Target, a response regulator with a CheY-like receiver domain and a winged-helix DNA-binding domain, from the Terrabacteria group (the sequence may be one domain of it): MDIPGRRARVNGVDVDLTKREFDLLAVLAEHKTAVLSRAQLLELVWGYDFAADTNVVDVFIGYLRRKLEAGGGPRLLHTVRGVGFVLRMQ
Starting binder, a 93-residue minibinder: MTLEEFLEEFAREAEKLLENAGEQAASGSVSAALNFPQDKLEVYLDKLFELLRSRGASKEETREYARRFLAIFADFMRRLEEKLRRAAAAAAQ

Co-folded model of the target and the binder:
């Protein structure tokens, strides 16, 4: 992953992400192994400091996951029920 | 501008982007062709949250309008993807 160049690759293939999808991935990659809550992701990615009970994060996690897995790549985005989301290779 | 008027404007802009989608897709990649209109509409989410904040919207109002916005967004994305996949299939035949 190349954050300054805003480039993401899976299995050596470039993945085309929107600005928000890339920002979401970058935040998760910077905090790998940490499970980030919806409230944390809203603040870090969208700059919101209010209620975590919107489905904004869930929708964009879905778009991001689909694009990352489209080429048959590994499942990188994991949902931790009741807690949030994490980026890991397992 | 009211929250209702904002959603109506967003829906109209999404329809315009959908109409123009084939004109914007030069690469032939459906994934890449989706990103340009998606990027355009993602800006509206920022505007929605700015509007909600400036009006002092409650948590309940924020959740309601965000859900409605995302429903319109998801419908647009589904229709756009279908349109682009049909165009790619037609070009291959």
């Amino acid at each position: 992953m190349d954050i300054p160049g805003r480039r993401a690759r899976v299995n050596g293939v470039d993945v085309d992400l929107t600005k928000r999808e890339f920002d979401l991935l970058a935040v998760l990659a910077e905090h790998k192994t940490a499970v980030l809550s919806r409230a944390q992701l809203l603040e870090l990615v969208w700059g919101y400091d209010f209620a975590a009970d919107t489905n904004v994060v869930d929708v964009f996690i879905g778009y991001l996951r689909r694009k990352l897995e489209a080429g048959g790549g590994p499942r990188l985005l994991h949902t931790v029920r009741g807690v949030g989301f994490v980026l890991r290779m397992q | 501008m009211t929250l209702e008027e904002f959603l109506e404007e967003f829906a109209r802009e999404a329809e315009k982007l959908l109409e123009n989608a084939g004109e914007q897709a030069a690469s032939g990649s459906v994934s890449a062709a989706l990103n340009f209109p998606q990027d355009k509409l993602e800006v509206y989410l920022d505007k929605l949250f700015e509007l909600l904040r400036s009006r002092g919207a409650s948590k309940e109002e924020t959740r309601e309008y965000a859900r409605r916005f995302l429903a319109i967004f998801a419908d647009f994305m589904r229709r756009l993807e279908e349109k682009l996949r049909r165009a790619a299939a037609a070009a291959a035949q």
Every structure and every outcome described here is computed, not measured.

## Mutant 1: E4D, D39L, T62A

The starting design is the first incumbent. Its Glu4, on helix 1, has no steady contact with the target. Asp39, on helix 2, lies against the target's Thr18, and its side chain hydrogen-bonds to the backbone of the target's Lys19. Thr62, on helix 3, packs against the target's Phe50. The edits shorten an acid, swap an acid for a greasy side chain, and trim a threonine to alanine.

The mutant is predicted to be neutral, so the incumbent stays. Leu39 now rests on the target's Thr18 and Lys19, while Ala62 is only loosely near Tyr48 and Thr54. Binder Phe49 also gains packing on the target's Leu42 and Trp46, as binder Gln38 loses its hydrogen bond to Lys67. Perhaps the nonpolar contact at 39 makes up for the lost polar one, but three edits moved together.

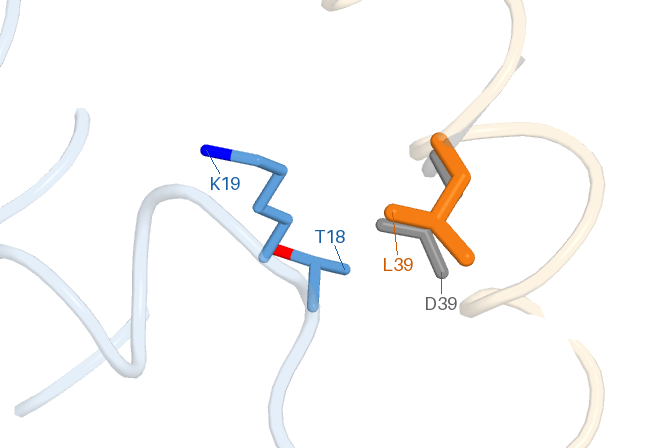
Close-up of D39L, with the old side chain in gray, the new one in orange and the target's Thr18 and Lys19 in blue. The close-ups each come from a single predicted structure, whose polar contacts are dashed; the text follows the consensus of the predictions, so the two can differ.

## Mutant 2: Q38T, L45P, M77G

All three positions touch the target in the incumbent. Gln38, on helix 2, packs on Thr18 and hydrogen-bonds to Glu21 and Lys67. Leu45, further along the same helix, packs on Trp46, Val56 and Phe60. Met77, on helix 3, covers Tyr63. The edits bring in a shorter polar residue, a proline and a glycine.

This mutant is a far poorer predicted binder, and the incumbent stands. The model finds no placement it can trust, so there are no new contacts to read. A likely contributor is proline within helix 2, since proline disrupts helices, but the trial cannot separate it from the other two losses.

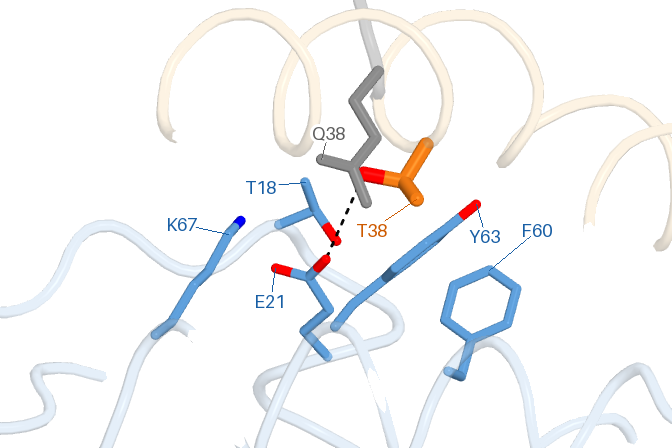
Close-up of Q38T, with the target's Thr18, Glu21, Phe60, Tyr63 and Lys67.

## Mutant 3: Q38N, A74S, E81G

Gln38 is edited again, this time to its shorter relative asparagine. In the incumbent it packs on the target's Thr18 and hydrogen-bonds to Glu21 and Lys67. The other two edits are on helix 3, where Ala74 sits loosely by Tyr63 and Glu81 loosely by Arg66.

By the model, this mutant is less likely to bind, and none of its edits is kept. Asn38 keeps only a faint touch on Thr18, and Gly81 has no steady contact, although Ser74 gains a hydrogen bond to Tyr63. Asparagine may be too short to replace glutamine's polar contacts, though the loss of the acid at 81 could matter as well.

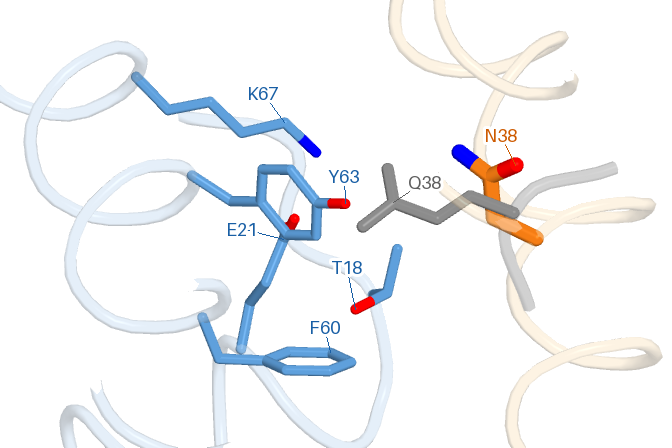
Close-up of Q38N, with the target's Thr18, Glu21, Phe60, Tyr63 and Lys67.

## Mutant 4: E60A

This single edit removes an acidic side chain on helix 3. Glu60 has no steady contact with the target in the incumbent.

The mutant ranks level with the incumbent, which remains in place. Ala60 makes no steady contact either. Elsewhere, binder Phe49 gains packing on the target's Leu42, and Gln38 loses its hydrogen bond to Lys67. A flat result is what one might expect where neither side chain reaches the target.

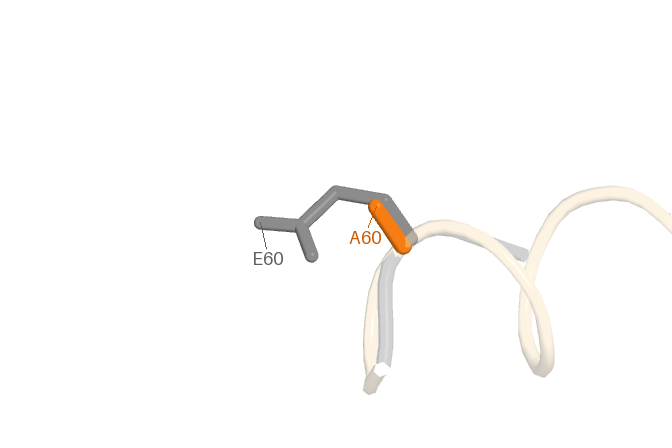
Close-up of E60A, where no target residue is close enough to be drawn.

## Mutant 5: L70W

Leu70, on helix 3, packs against the target's Asn55, Val56 and Val59. The edit keeps the side chain nonpolar but makes it much larger and aromatic.

The prediction is strongly deleterious, and the incumbent keeps its leucine. No trustworthy placement of the binder emerges, so Trp70 cannot be assigned any contacts. Since this is the only edit, the drop belongs to it, and the likeliest reason is size: tryptophan may be too bulky for the space leucine fills.

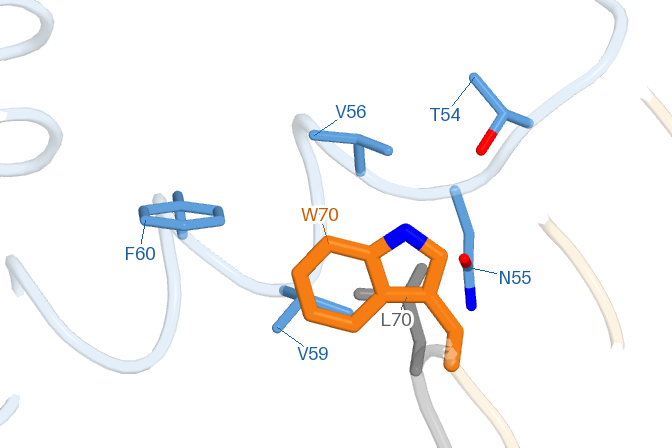
Close-up of L70W, with the target's Thr54, Asn55, Val56, Val59 and Phe60.

## Mutant 6: F49A, R53H, R67V

Phe49, on helix 2, packs on the target's Tyr48, Phe50 and Val56. Arg53, near the end of that helix, is loosely near Asp49, and Arg67, on helix 3, is loosely near Asn55. The edits remove an aromatic ring, replace one arginine with histidine and turn the other into valine.

The mutant scores below the incumbent, which is retained. The whole binder shifts on the target. Ala49 and His53 have no steady contact, while Val67 packs on Phe50. Hydrogen bonds from binder Gln38, Asp39 and Glu42 are lost, and binder Leu34, Arg63 and Ala66 pick up new packing. Losing the large aromatic side chain at 49 may loosen the fit, but the trial does not isolate it.

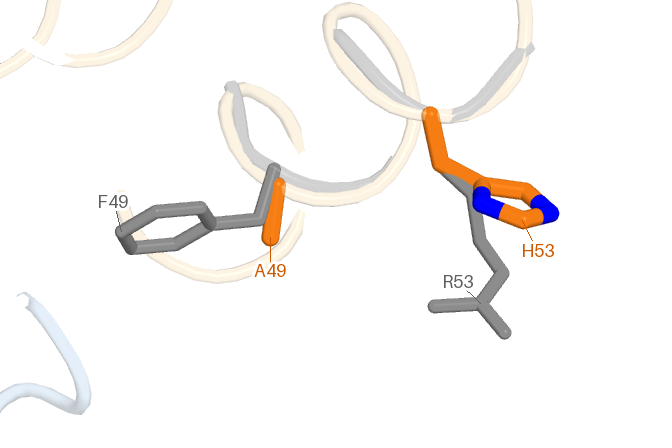
Close-up of F49A and R53H, with the old binder laid onto the new pose and no target residue close enough to be drawn.

## Mutant 7: A32Q, K59P, A66L

Ala32, on helix 2, is loosely near the target's Asp16. Lys59, near the start of helix 3, packs on Ala51. Ala66, further along helix 3, packs on Thr54. The edits install a longer polar side chain, a proline and a larger nonpolar residue.

This is a better predicted binder, and all three edits carry forward in a new incumbent. Leu66 packs on both Thr54 and Val56, Gln32 stays only loosely near Asp16, and Pro59 has no steady contact. Binder Phe49 gains Leu42 and Trp46, while Leu45 gives up Val56. The added nonpolar surface at 66 is a plausible source of the gain, though the edits came as a set.

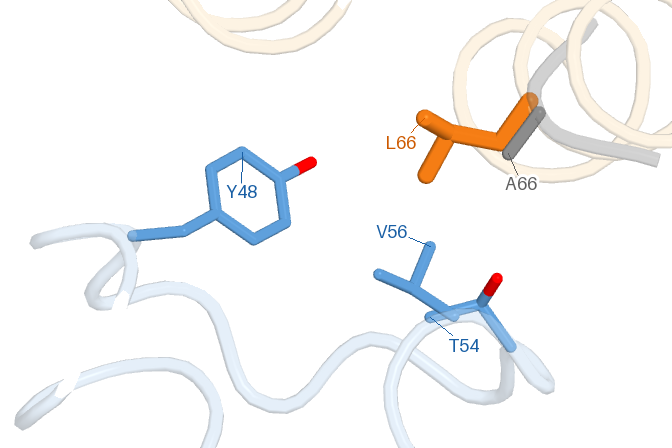
Close-up of A66L, with the target's Tyr48, Thr54 and Val56.

## Mutant 8: R63Y

In the new incumbent, Arg63 on helix 3 packs on the target's Asp53. The edit trades a positive charge for an aromatic ring.

The outcome is predicted to be neutral, so Arg63 stays. Tyr63 also packs on Asp53. The shared contact fits the flat result and suggests that a positive charge is not essential here, even opposite an acid.

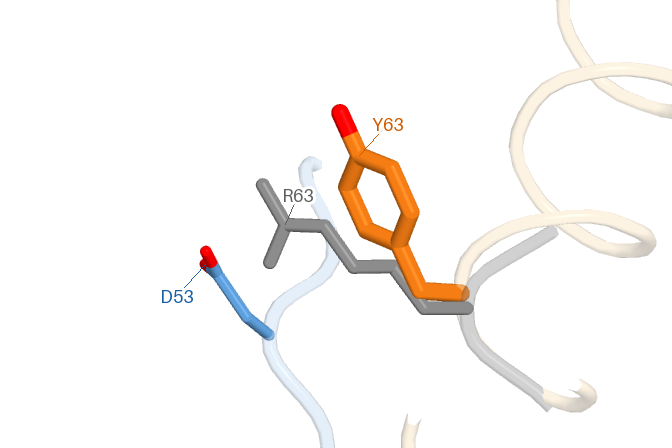
Close-up of R63Y, with the target's Asp53.

## Mutant 9: R53A

Arg53 on helix 2 lies loosely near the target's Gly47 and Tyr48. This edit cuts it back to alanine, by itself.

The model sees no real difference, and the incumbent is unchanged. Ala53 remains loosely near Tyr48. There was little contact to lose, which may be why removing a long, charged side chain costs nothing noticeable.

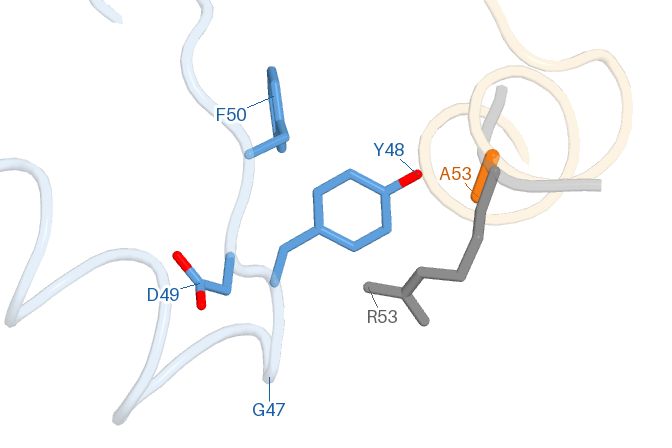
Close-up of R53A, with the target's Gly47, Tyr48, Asp49 and Phe50.

## Mutant 10: Q32H, E42V, E81M

Gln32 is loosely near the target's Asp16, and Glu81 has no steady contact. Glu42, on helix 2, is much busier. It hydrogen-bonds to Thr18 and to the backbone of Arg20, and packs on Thr18, Arg20 and Phe60, despite sitting close to the like-charged Glu21.

The mutant ranks worse, and the incumbent holds. Val42 keeps only packing on Arg20, while His32 and Met81 have no steady contact. Binder Gln38 loses its hydrogen bonds to Glu21 and Lys67, and Arg63 its packing on Asp53. Valine cannot supply the hydrogen bonds of glutamate's side chain, a probable but unisolated part of the decline.

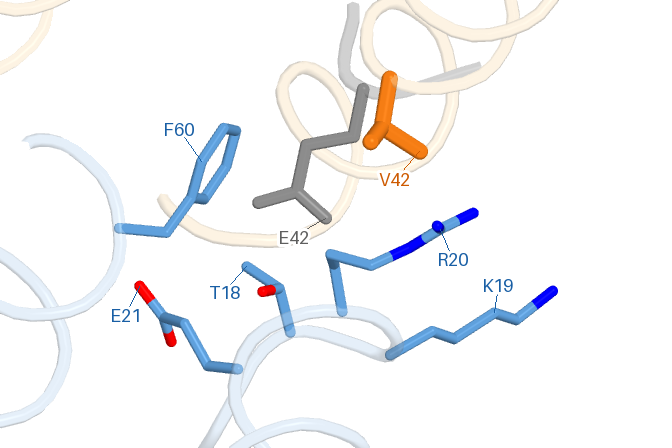
Close-up of E42V, with the target's Thr18, Lys19, Arg20, Glu21 and Phe60.

## Mutant 11: V43I, G56R, A74E

Val43, on helix 2, and Gly56, in the loop before helix 3, have no steady contact with the target. Ala74, on helix 3, is loosely near Tyr63. The edits slightly enlarge a nonpolar residue, give the loop a positive charge and put an acid at 74.

The mutant scores above the incumbent and replaces it, with all three edits retained. Glu74 now packs on the target's Val59, while Ile43 and Arg56 still make no steady contact. The new packing at 74 may help, but the contacts do not show how the three edits share the gain.

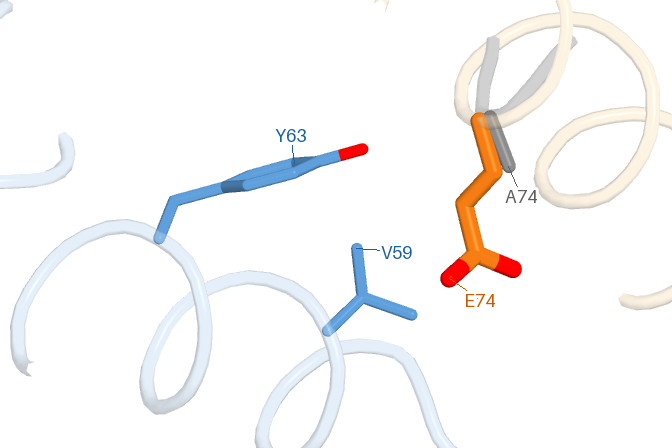
Close-up of A74E, with the target's Val59 and Tyr63.

## Mutant 12: L66R

Leu66, brought in by an earlier edit, packs on the target's Thr54 in the present incumbent. The edit replaces it with a long, positively charged side chain.

By the model, the mutant is far less likely to bind, and Leu66 is kept. Yet Arg66 gains contacts: hydrogen bonds to Tyr48 and to the backbone of Asp53, plus packing on Thr54. Meanwhile binder Glu42 loses its packing on Thr18 and Arg20 and its hydrogen bond to the backbone of Arg20. A charged side chain may suit this spot less than a nonpolar one, and its new polar contacts do not make up the difference.

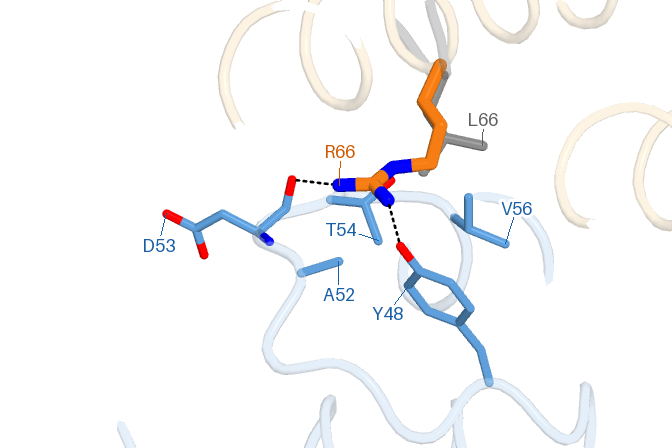
Close-up of L66R, with the target's Tyr48, Ala52, Asp53, Thr54 and Val56.

## Mutant 13: P59H

Pro59, near the start of helix 3, is loosely near the target's Ala51 and Ala52. Histidine offers a ring that can stack or take part in polar contacts.

The edit is predicted to be neutral, leaving Pro59 in the incumbent. His59 does pack on Phe50, but this extra aromatic contact brings no predicted advantage, and the contacts do not say why.

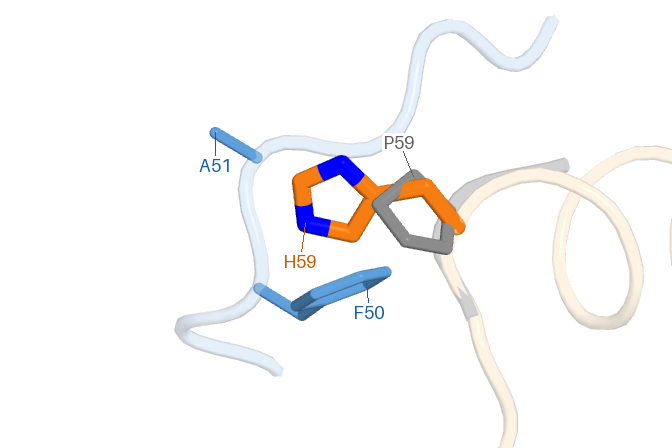
Close-up of P59H, with the target's Phe50 and Ala51.

## Mutant 14: E42L, T62S, E81Q

Glu42 again holds hydrogen bonds to the target's Thr18 and the backbone of Arg20, with packing on Thr18, Arg20 and Phe60. Thr62 packs on Ala52, and Glu81 now forms a salt bridge with Arg66. The edits make 42 nonpolar, shave a methyl group from 62 and neutralize 81.

The mutant ranks far worse, so the incumbent stays. Leu42 still packs on Arg20 and Phe60, but Ser62 is only loosely near Tyr48 and Gln81 has no steady contact. Binder Ser31 and Asn35 gain hydrogen bonds to Asp16, while Leu45 loses Phe60. Two acids facing a basic patch are lost at once, which may explain much of the drop, though not which edit matters most.

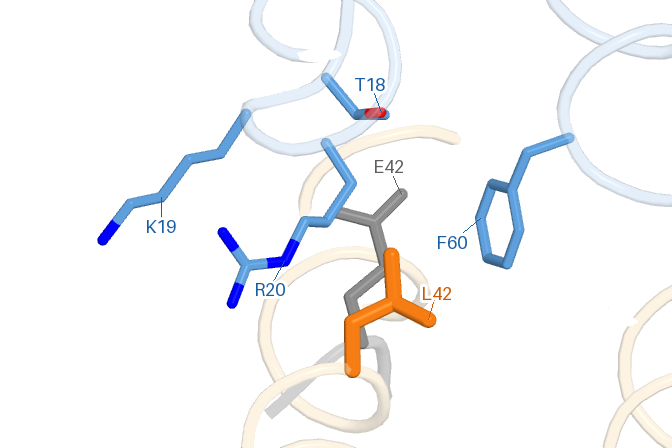
Close-up of E42L, with the target's Thr18, Lys19, Arg20 and Phe60.

## Mutant 15: D39S

Asp39 packs on the target's Thr18 and hydrogen-bonds to the backbone of Lys19. Serine is smaller and uncharged, and it is the only edit.

This mutant is a better predicted binder and becomes the incumbent, with Ser39 carried forward. Ser39 merely grazes Thr18, and the hydrogen bond to Lys19 is gone. The contacts do not explain the gain; they show only that Asp39's visible interactions are dispensable.

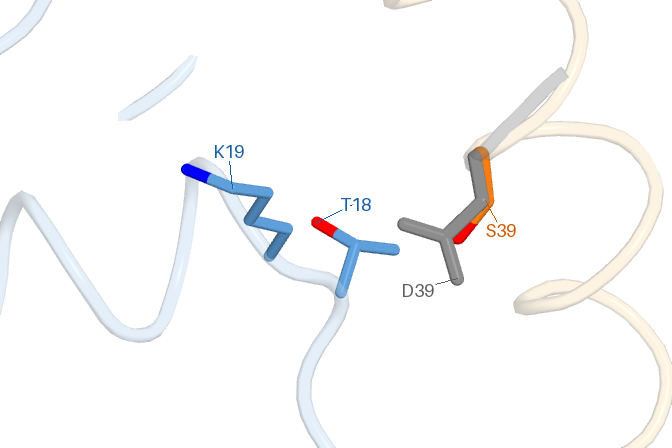
Close-up of D39S, with the target's Thr18 and Lys19.

## Mutant 16: L70A

Leu70 packs on the target's Asn55, Val56 and Val59. Where an earlier edit enlarged this side chain, this one shrinks it to alanine.

The model rates the two designs about equal, and the incumbent keeps Leu70. Ala70 packs only on Val56. Elsewhere, Asn35 gains a hydrogen bond to Asp16, Leu45 packs on Val56 and Arg53 hydrogen-bonds to the backbone of Gly47, while Thr62 loses Ala52. These new contacts may offset the lost packing.

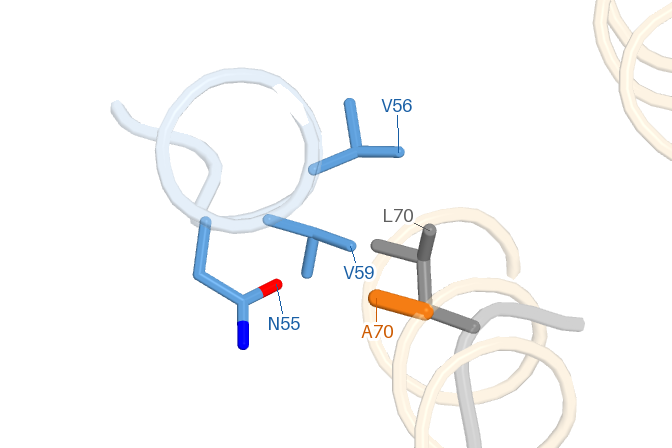
Close-up of L70A, with the target's Asn55, Val56 and Val59.

## The best design

The best design is mutant 15, which carries A32Q, D39S, V43I, G56R, K59P, A66L and A74E. It is a far better predicted binder than the starting design, and the model is confident in its interface.

Final design: MTLEEFLEEFAREAEKLLENAGEQAASGSVSQALNFPQSKLEIYLDKLFELLRSRRASPEETREYLRRFLAIFEDFMRRLEEKLRRAAAAAAQ

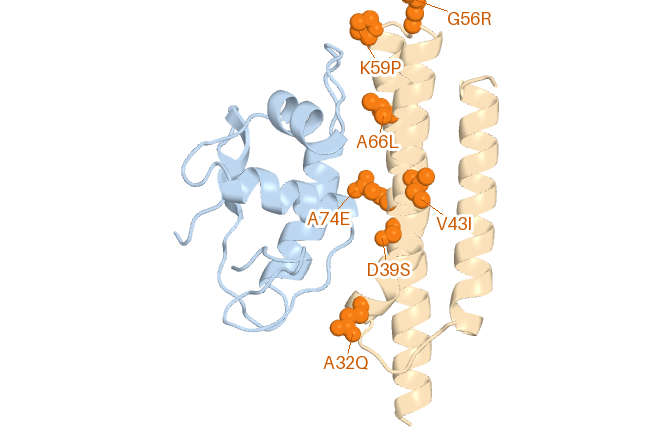
The whole final complex, with the target in pale blue, the binder in pale orange and the side chains that differ from the start as orange spheres.

## What this target wants from a binder

The predictions favor two binder helices with different jobs. Helix 2 meets the target's polar and charged stretch from Asp16 to Glu21, along with Lys67. Here Gln38 and Glu42 supply hydrogen bonds. Both shorter replacements at 38 and both nonpolar ones at 42 appear in poorer mutants, always alongside other edits, so keeping the originals is sensible rather than proven. Gln38's bond to Lys67 alone seems expendable, since it vanishes in two neutral mutants. Asn35 and Asp46, which reach Asp16, Thr18, Lys67 and Arg20, were never edited.

Position 39 needs no acid: serine alone improves the prediction. Further along helix 2, Leu45 and Phe49 offer nonpolar surface to residues such as Trp46. Proline at 45 and alanine at 49 both occur in poorer mutants, again within sets.

On helix 3, the clearest lessons come from single edits. Position 66 favors leucine over arginine, near Thr54 and Val56. Position 70 tolerates leucine or alanine but not tryptophan, so bulk is the thing to avoid. Positions 53, 59, 60 and 63 look permissive to the single changes tried there. Glu74 belongs to a set that helped. Glu81 can pair with the target's Arg66, and every set that removed it fared worse, but its own share remains unknown.

Overall, the predictions favor polar side chains that reach the charged stretch, moderate nonpolar ones near Trp46, Val56 and Val59, and restraint with bulk or charge where the helices pack closely. Added contacts alone are a poor guide: arginine at 66 gains hydrogen bonds and ranks far worse, while serine at 39 loses one and ranks better.